Reading substitutions in a nanobody against an ABM domain-containing protein

The target is an ABM domain-containing protein from Bacteroidota: MKTLHLLFFALFTVLLSCNSDSKENLVVFVKYKTQPNKNIDAVVALKTLIGEVEKEEHFKQIKMYIDPNDNSNILLYEEWEDESYYKNEHMKTEHLQKFIGESSTFLAGPPEISFWKLNTVYE

The starting nanobody, numbered sequentially rather than by an antibody scheme, is: QVQLVESGGGLVQPGGRLRLSCAASGFTFRKYDMQWYRQSPGTERELVAAITSYNGRADYGDSVKGRFTISRDNAKTTVYLEMNSLKPEDTATYYCSAFGYLDQYWGRGTQVTVSS

Predicted starting complex, target first:
């Protein structure tokens, strides 16, 4: 009885400690729509941009997806270790500013950007 | 308040020329790509020309390449479209657009009519 309560209490304490210790990565979804017949140009420009982005502090990963039914739709899944860096410093980088200032020739409009946190993984 | 005001449209004969202007105010002009679009009734709006903010590079739709020239003057916050060798197929409302990272602004358009 006493030893079982202590083991249960220690296990509960460890779980509480783990739950409070998380620096969760920022997840960003970025949706692009390309101008007609500019999907290849957009992908090339994005690959060039990402080649510089992956050198940035707090970068974790980027996955680029192409809509299999409409190749003018491009989705980026991004992970970053620091939300403040992404929102304040990443947006000011020379390589992103260059991409922005060249993008109207291949993008049909501004990207749609949304911010998320991982909650749960089911496997 | 963002404003884009097109001017210079009108009626011209085939083979003629026009110069469109778009005066911009209410935003940091030099940071925006500038574009010209056109639209005829019953059609989708099409990109005619764009000029980048970063290096001043121009790009054109296939149907106007070699005939139209886009330019910008950052000091006057104005973008231009020189239209040469005009064809009846160029008849449309021409819209100026400012394209930024998170936003895009539009003018109300100017009519260009190419008819004999």
């Amino acid at each position: 009885m006493k030893t079982l309560h202590l083991l249960f209490f220690a296990l509960f304490t460890v779980l509480l400690s783990c739950n409070s210790d998380s620096k969760e990565n920022l997840v960003v979804f970025v949706k692009y729509k390309t101008q007609p017949n500019k999907n290849i140009d957009a992908v090339v420009a994005l690959k060039t941009l990402i080649g510089e982005v992956e050198k940035e502090e707090h970068f974790k990963q980027i996955k680029m997806y192409i809509d299999p039914n409409d190749n003018s739709n491009i989705l980026l899944y991004e992970e970053w270790e620091d939300e403040s860096y992404y929102k304040n410093e990443h947006m000011k980088t020379e390589h992103l500013q260059k991409f922005i200032g060249e993008s109207s020739t291949f993008l049909a409009g501004p990207p749609e950007i949304s911010f998320w946190k991982l909650n749960t993984v089911y496997e | 308040q963002v404003q884009l005001v097109e001017s210079g449209g009108g009626l011209v004969q085939p083979g003629g020329r026009l110069r469109l202007s778009c005066a911009a105010s209410g935003f940091t002009f030099r940071k925006y790509d500038m574009q010209w679009y056109r639209q005829s009734p019953g059609t989708e709006r099409e990109l005619v020309a764009a000029i980048t903010s970063y290096n001043g590079r121009a790009d054109y739709g296939d149907s106007v390449k070699g005939r139209f020239t886009i330019s910008r003057d950052n000091a006057k916050t104005t973008v231009y479209l020189e239209m040469n060798s005009l064809k009846p197929e160029d008849t449309a409302t021409y819209y100026c657009s400012a394209f930024g990272y998170l936003d895009q602004y539009w003018g109300r358009g100017t009519q260009v009519t190419v008819s004999s």

Every structure here is a computed model of the two proteins together, and every outcome is a prediction drawn from it, not a measurement.

The binder's D59, in CDR2, forms a salt bridge with target K38 and rests against target T105. What happens when D59N removes its charge? The modelled interaction gets much weaker, and the starting design remains the running best. The variant has no reliable placement on the target. Since asparagine is nearly the size of aspartate, the likely cause is the lost attraction to the lysine.

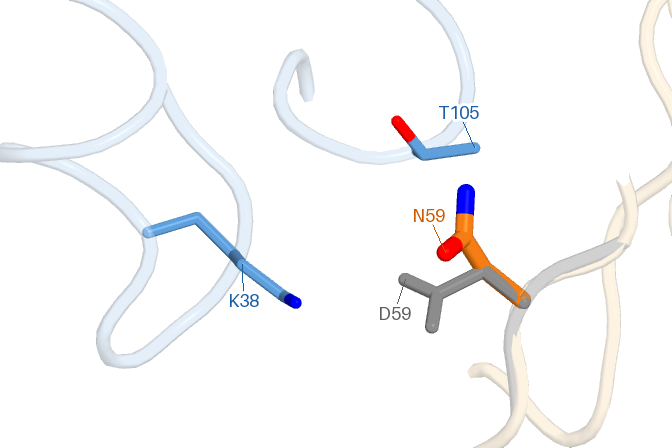
D59N is laid onto the earlier design's pose near target K38 and T105, with the old side chain gray, the new one orange and target residues blue. Throughout, dashed lines are the polar contacts of just the one model drawn; a bond that most other predictions lack is treated as absent in the text.

What does the same exchange do in CDR1, as D33N, where the binder's aspartate lies against target G101 and S104 and hydrogen bonds to the serine's side chain and backbone? It is expected to help, and joins the running best. N33 keeps both neighbors but hydrogen bonds to the backbone of target I100 instead, while a few contacts come and go elsewhere. An amide can donate a hydrogen bond to a backbone carbonyl, which a charged aspartate cannot, and that probably suits this stretch of helix.

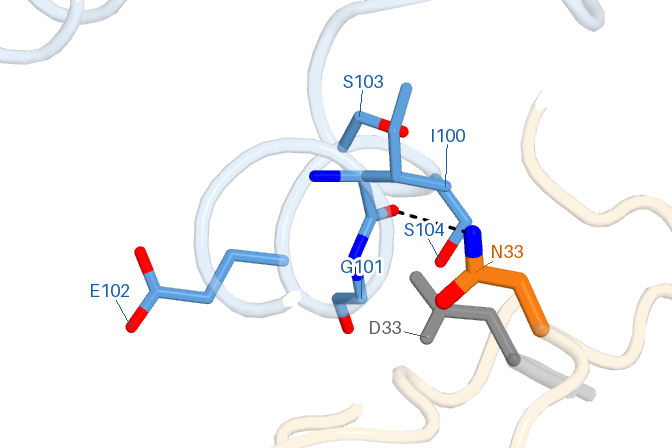
D33N is shown with target residues I100 through S104.

In CDR3, the binder's F99 covers target S104, G109 and P110. How does the larger ring of F99W fare? The calculation disfavors it, so phenylalanine stays. Tryptophan retains those contacts and adds target S103 and L107, so the contacts alone do not explain the loss. Perhaps the double ring fits awkwardly where the target's helix gives way to a loop.

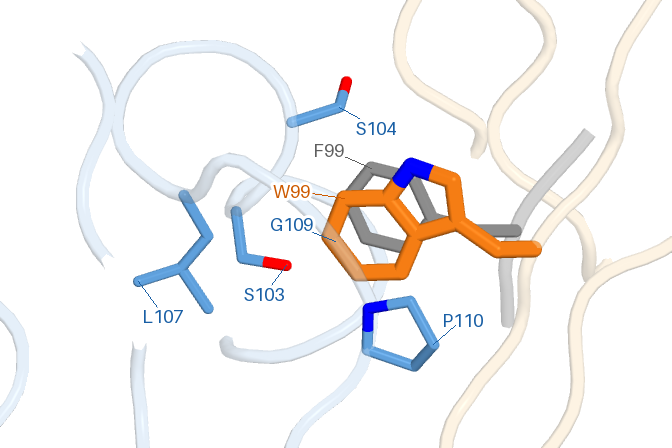
F99W is shown with target S103, S104, L107, G109 and P110.

Suppose the round is S53T+F99M+G100S. Besides replacing that ring, it alters binder S53, which hydrogen bonds to the backbone of target G101, and binder G100, which grazes target I100 and P110. Which way does the prediction move? Toward a much weaker interaction, and none of the three is kept. Methionine reaches the same residues as phenylalanine, and position 100 still only grazes the target. However, binder T53 and its neighbor Y54 both lose their backbone bonds to target G101. That may outweigh new hydrogen bonds to target Y32 and Q35, though no single substitution can be blamed.

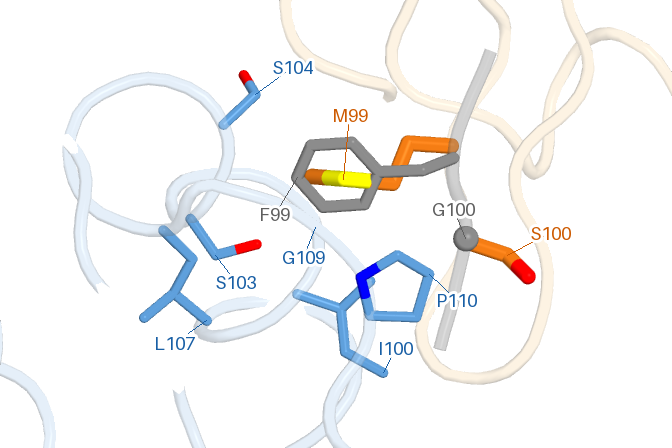
F99M and G100S appear with target I100, S103, S104, L107, G109 and P110.

Binder Y54 lies along target K98, G101 and E102, with a backbone-to-backbone hydrogen bond to G101. Does Y54I change anything? The predicted interaction is about the same, and the running best keeps tyrosine. Isoleucine preserves all those contacts, and the backbone of binder I51 gains a bond to target S104. The aromatic ring seems dispensable when another side chain can cover the same surface.

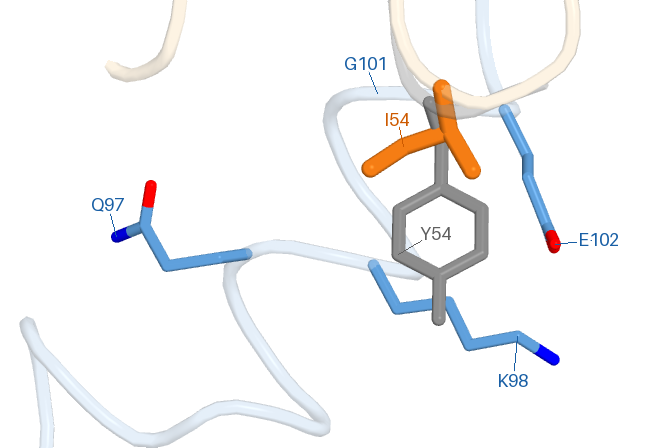
Y54I is shown beside target Q97, K98, G101 and E102.

Now take N33S+Q35M+Y101I. Binder N33 bonds to the backbone of target I100, and binder Q35 only brushes the target's own Q35, S104, L107 and A108. Binder Y101 sits on a hydrophobic patch of target M91, L96, I100, P111 and I113. What comes of changing all three? The combination is expected to hurt badly and is dropped. No dependable complex emerges to inspect. Serine may be too short to replace the asparagine's bond, but this round cannot separate that from the other changes.

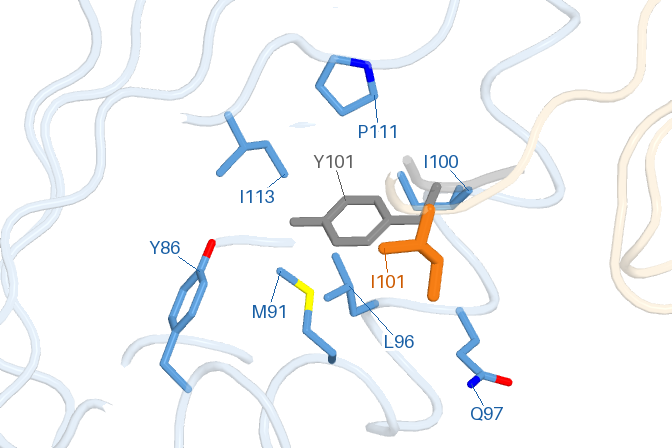
Y101I is shown among target residues including M91, L96, I100, P111 and I113.

What about G100L+Y101L+Q104W, all in CDR3? It replaces the binder's glycine near target I100 and P110, its tyrosine on the hydrophobic patch, and a glutamine that leans on target P110. The modelled interaction becomes far weaker, leaving the running best unchanged. With no trustworthy pose, crowding around P110 by two enlarged side chains is only a guess.

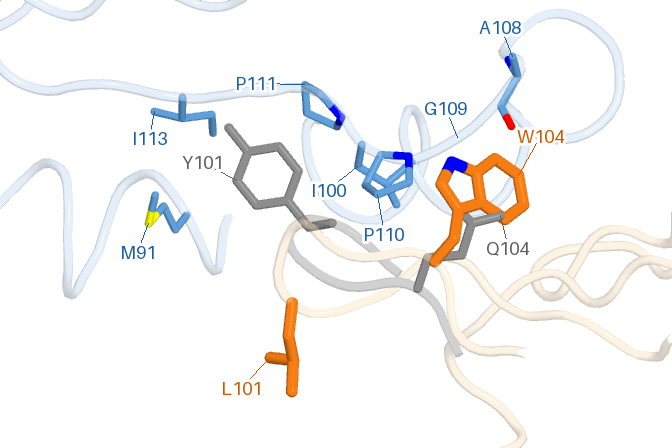
Y101L and Q104W are laid onto the earlier design's pose near target M91, I100, P110, P111 and I113.

Binder T52 rests against target E102. What does the longer side chain of T52M bring? A much weaker predicted interaction, so threonine is retained. The model cannot settle the variant on the target. A plausible reading is that CDR2 runs too close to the helix to accommodate methionine, or that the branched threonine helps shape the loop.

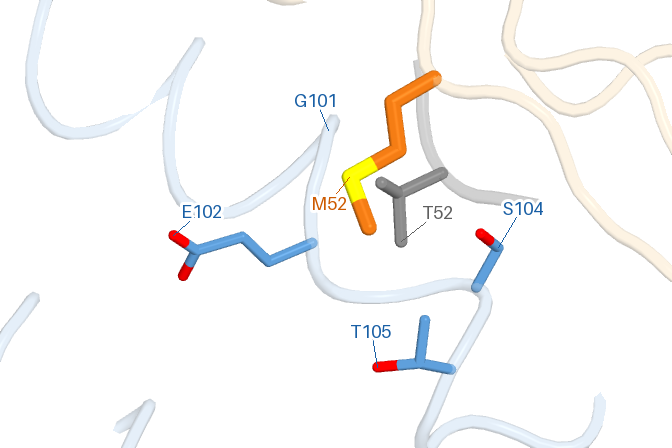
T52M is shown with target G101, E102, S104 and T105.

Next door, binder I51 makes only glancing contact with target S104. How does I51V, one carbon smaller, compare? The calculation finds essentially no difference, and isoleucine stays. Valine touches S104 just as lightly, which suggests that the missing carbon does little at the interface.

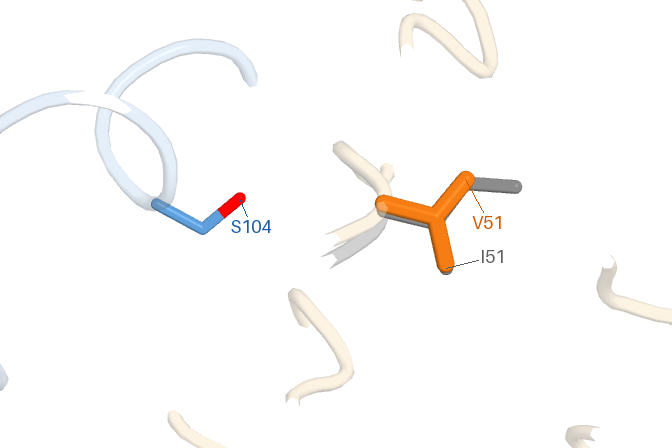
I51V is shown near target S104.

What if Y101L is made alone, replacing the binder's tyrosine on target M91, L96, I100, P111 and I113? The modelled interaction gets stronger, and this becomes the running best, with D33N still in place. Leucine contacts only M91, L96 and I100, while the backbone of binder I51 gains a hydrogen bond to target S104. A compact, wholly nonpolar side chain may nestle better against this patch. The earlier loss with G100L+Y101L+Q104W therefore points to the other two substitutions, or to the combination.

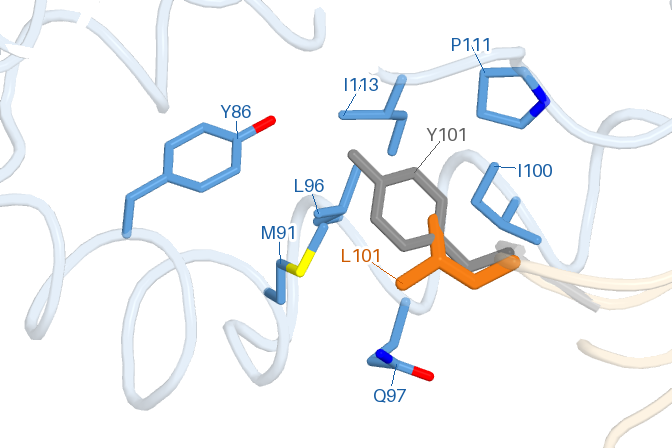
Y101L is shown among target residues including M91, L96, I100, P111 and I113.

Consider N33D+A50V+R57S. In the binder, N33 bonds to the backbone of target I100, A50 sits against target S104, and R57 now just skims target T105. How does this trio do? It is strongly disfavored by the calculation and is discarded, with no credible pose to examine. Restoring aspartate undoes an earlier gain and probably contributes, but the shares of valine and serine are unknown.

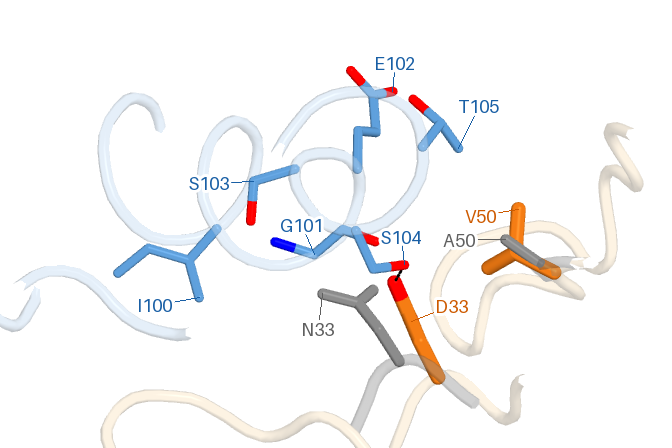
N33D and A50V appear with target residues I100 through T105.

And R57S+D59N+F99V, which alters that same arginine, the binder's salt bridge to target K38, and its ring over target S104, G109 and P110? The interaction is predicted to be much weaker, so the running best stands. The binder's placement is uncertain here too. D59N was very costly alone and could account for this, although shrinking the ring may add to the damage.

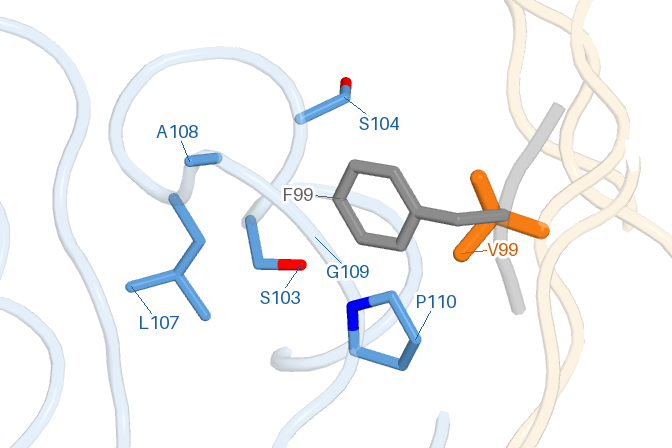
F99V is shown with target S103, S104 and L107 through P110.

What happens when F99G alone removes the binder side chain that covers target S104, G109 and P110? This is expected to hurt a great deal, and it is not carried forward. No convincing complex forms in the model. Glycine presumably leaves that surface bare and makes CDR3 more flexible. Taken with the tryptophan round, this suggests a site suited to a ring of about phenylalanine's size.

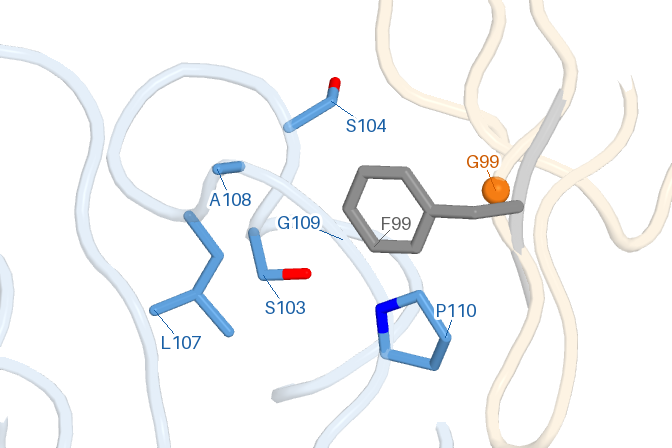
F99G is laid onto the earlier design's pose beside target S103, S104 and L107 through P110.

Back in CDR2, binder A50 touches target S104 and the backbone of binder I51 bonds to it. Binder Y54 lies along target K98, G101 and E102, with hydrogen bonds to E94 and the G101 backbone. Where does A50N+I51H+Y54W lead? The modelled interaction weakens sharply, and all three are set aside. The binder shifts position: its N50 hydrogen bonds to target S104, but H51 has no stable contact and W54 reaches only target K98. Binder L47, T52 and S53 lose contacts as well. Together the substitutions seem to pull CDR2 out of register with the helix, breaking its backbone bonds to target G101.

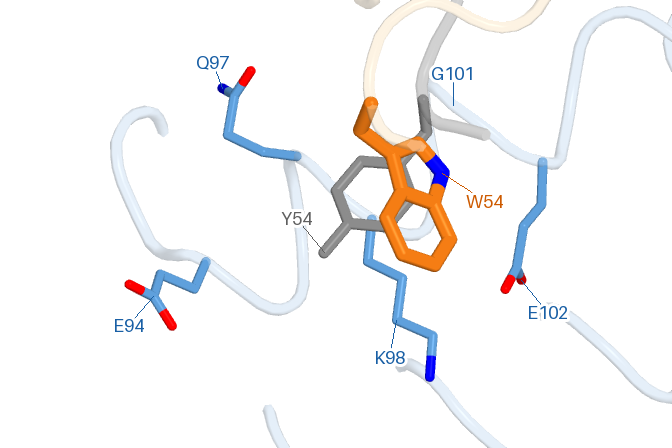
Y54W is shown with target E94, Q97, K98, G101 and E102.

How about S53T+Y54P+G100L, which changes both binder residues whose backbones bond to target G101, along with the glycine near target I100 and P110? The calculation disfavors it heavily, and nothing is kept. There is no reliable pose to explain why. Proline lacks a backbone NH and restricts loop shape, so it could disturb those bonds, but S53T and G100L have each appeared in another poor combination and may also contribute.

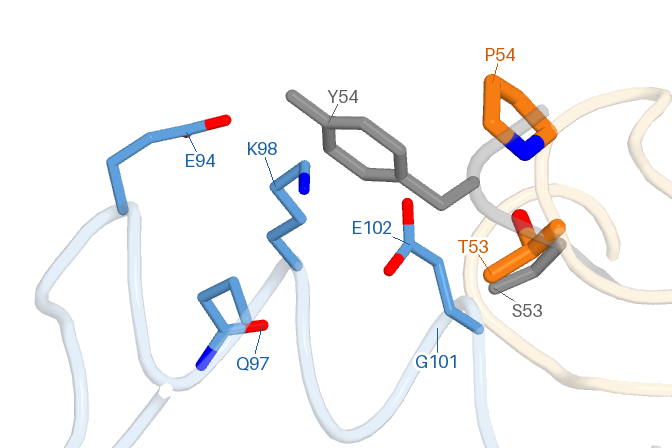
Y54P and S53T are laid onto the earlier design's pose near target E94, Q97, K98, G101 and E102.

Binder F99 still covers target S104, G109 and P110, binder G100 grazes target I100 and P110, and binder D103 scarcely reaches that proline. What follows from F99Y+G100D+D103Y? The calculation favors it, and all three enter the running best. Y99 keeps the ring's contacts and adds hydrogen bonds to the side chain of target S103 and the backbones of S103 and S104. Binder D100 and Y103 remain at the margin. Elsewhere, binder L101 picks up target P111, and binder I51 loses its bond to target S104. The hydroxyl of Y99 is an appealing explanation, since the end of a helix offers unpaired carbonyls, but no variant isolates it.

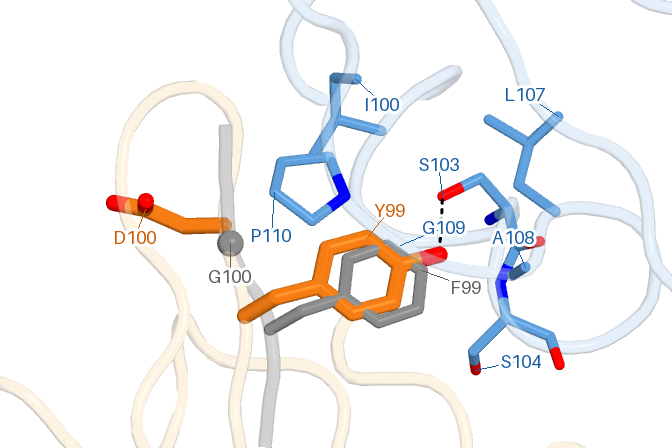
F99Y and G100D appear with target I100, S103, S104 and L107 through P110.

The best design overall thus carries D33N+F99Y+G100D+Y101L+D103Y. Its interface is modelled with confidence, and its predicted interaction is far stronger than that of the starting nanobody.

Its sequence is: QVQLVESGGGLVQPGGRLRLSCAASGFTFRKYNMQWYRQSPGTERELVAAITSYNGRADYGDSVKGRFTISRDNAKTTVYLEMNSLKPEDTATYYCSAYDLLYQYWGRGTQVTVSS

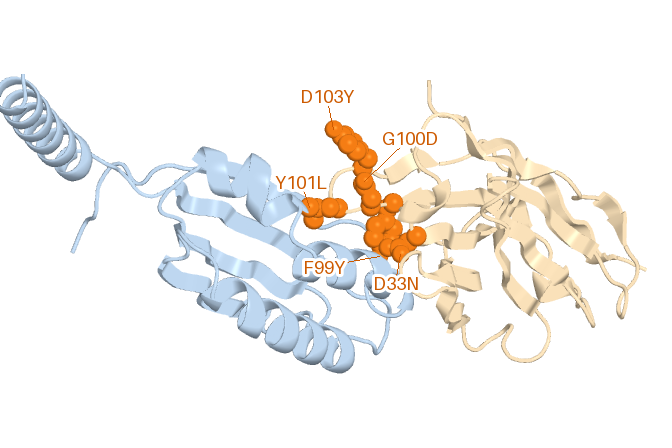
The whole final complex is shown with the target pale blue, the binder pale orange, and side chains that differ from the start as orange spheres.

So what does this target want from a binder? The predictions favor a close fit along the target helix around G101 and S104. Binder positions 53 and 54 supply backbone hydrogen bonds to G101, with either tyrosine or isoleucine serving at 54. Threonine is preferred to methionine at binder position 52, and neutral asparagine to aspartate at 33. At binder position 59, opposite target K38, a negative charge is favored.

In CDR3, the predictions favor leucine at 101 against target M91, L96 and I100, and a single aromatic ring at 99 over target S104, G109 and P110. The best design has tyrosine there, accompanied by D100 and Y103, whose separate effects are unknown. The calculations argue against neutralizing binder position 59, putting a long side chain at 52, removing the ring at 99 or enlarging it to tryptophan, and making combined CDR2 changes that draw its backbone away from the helix.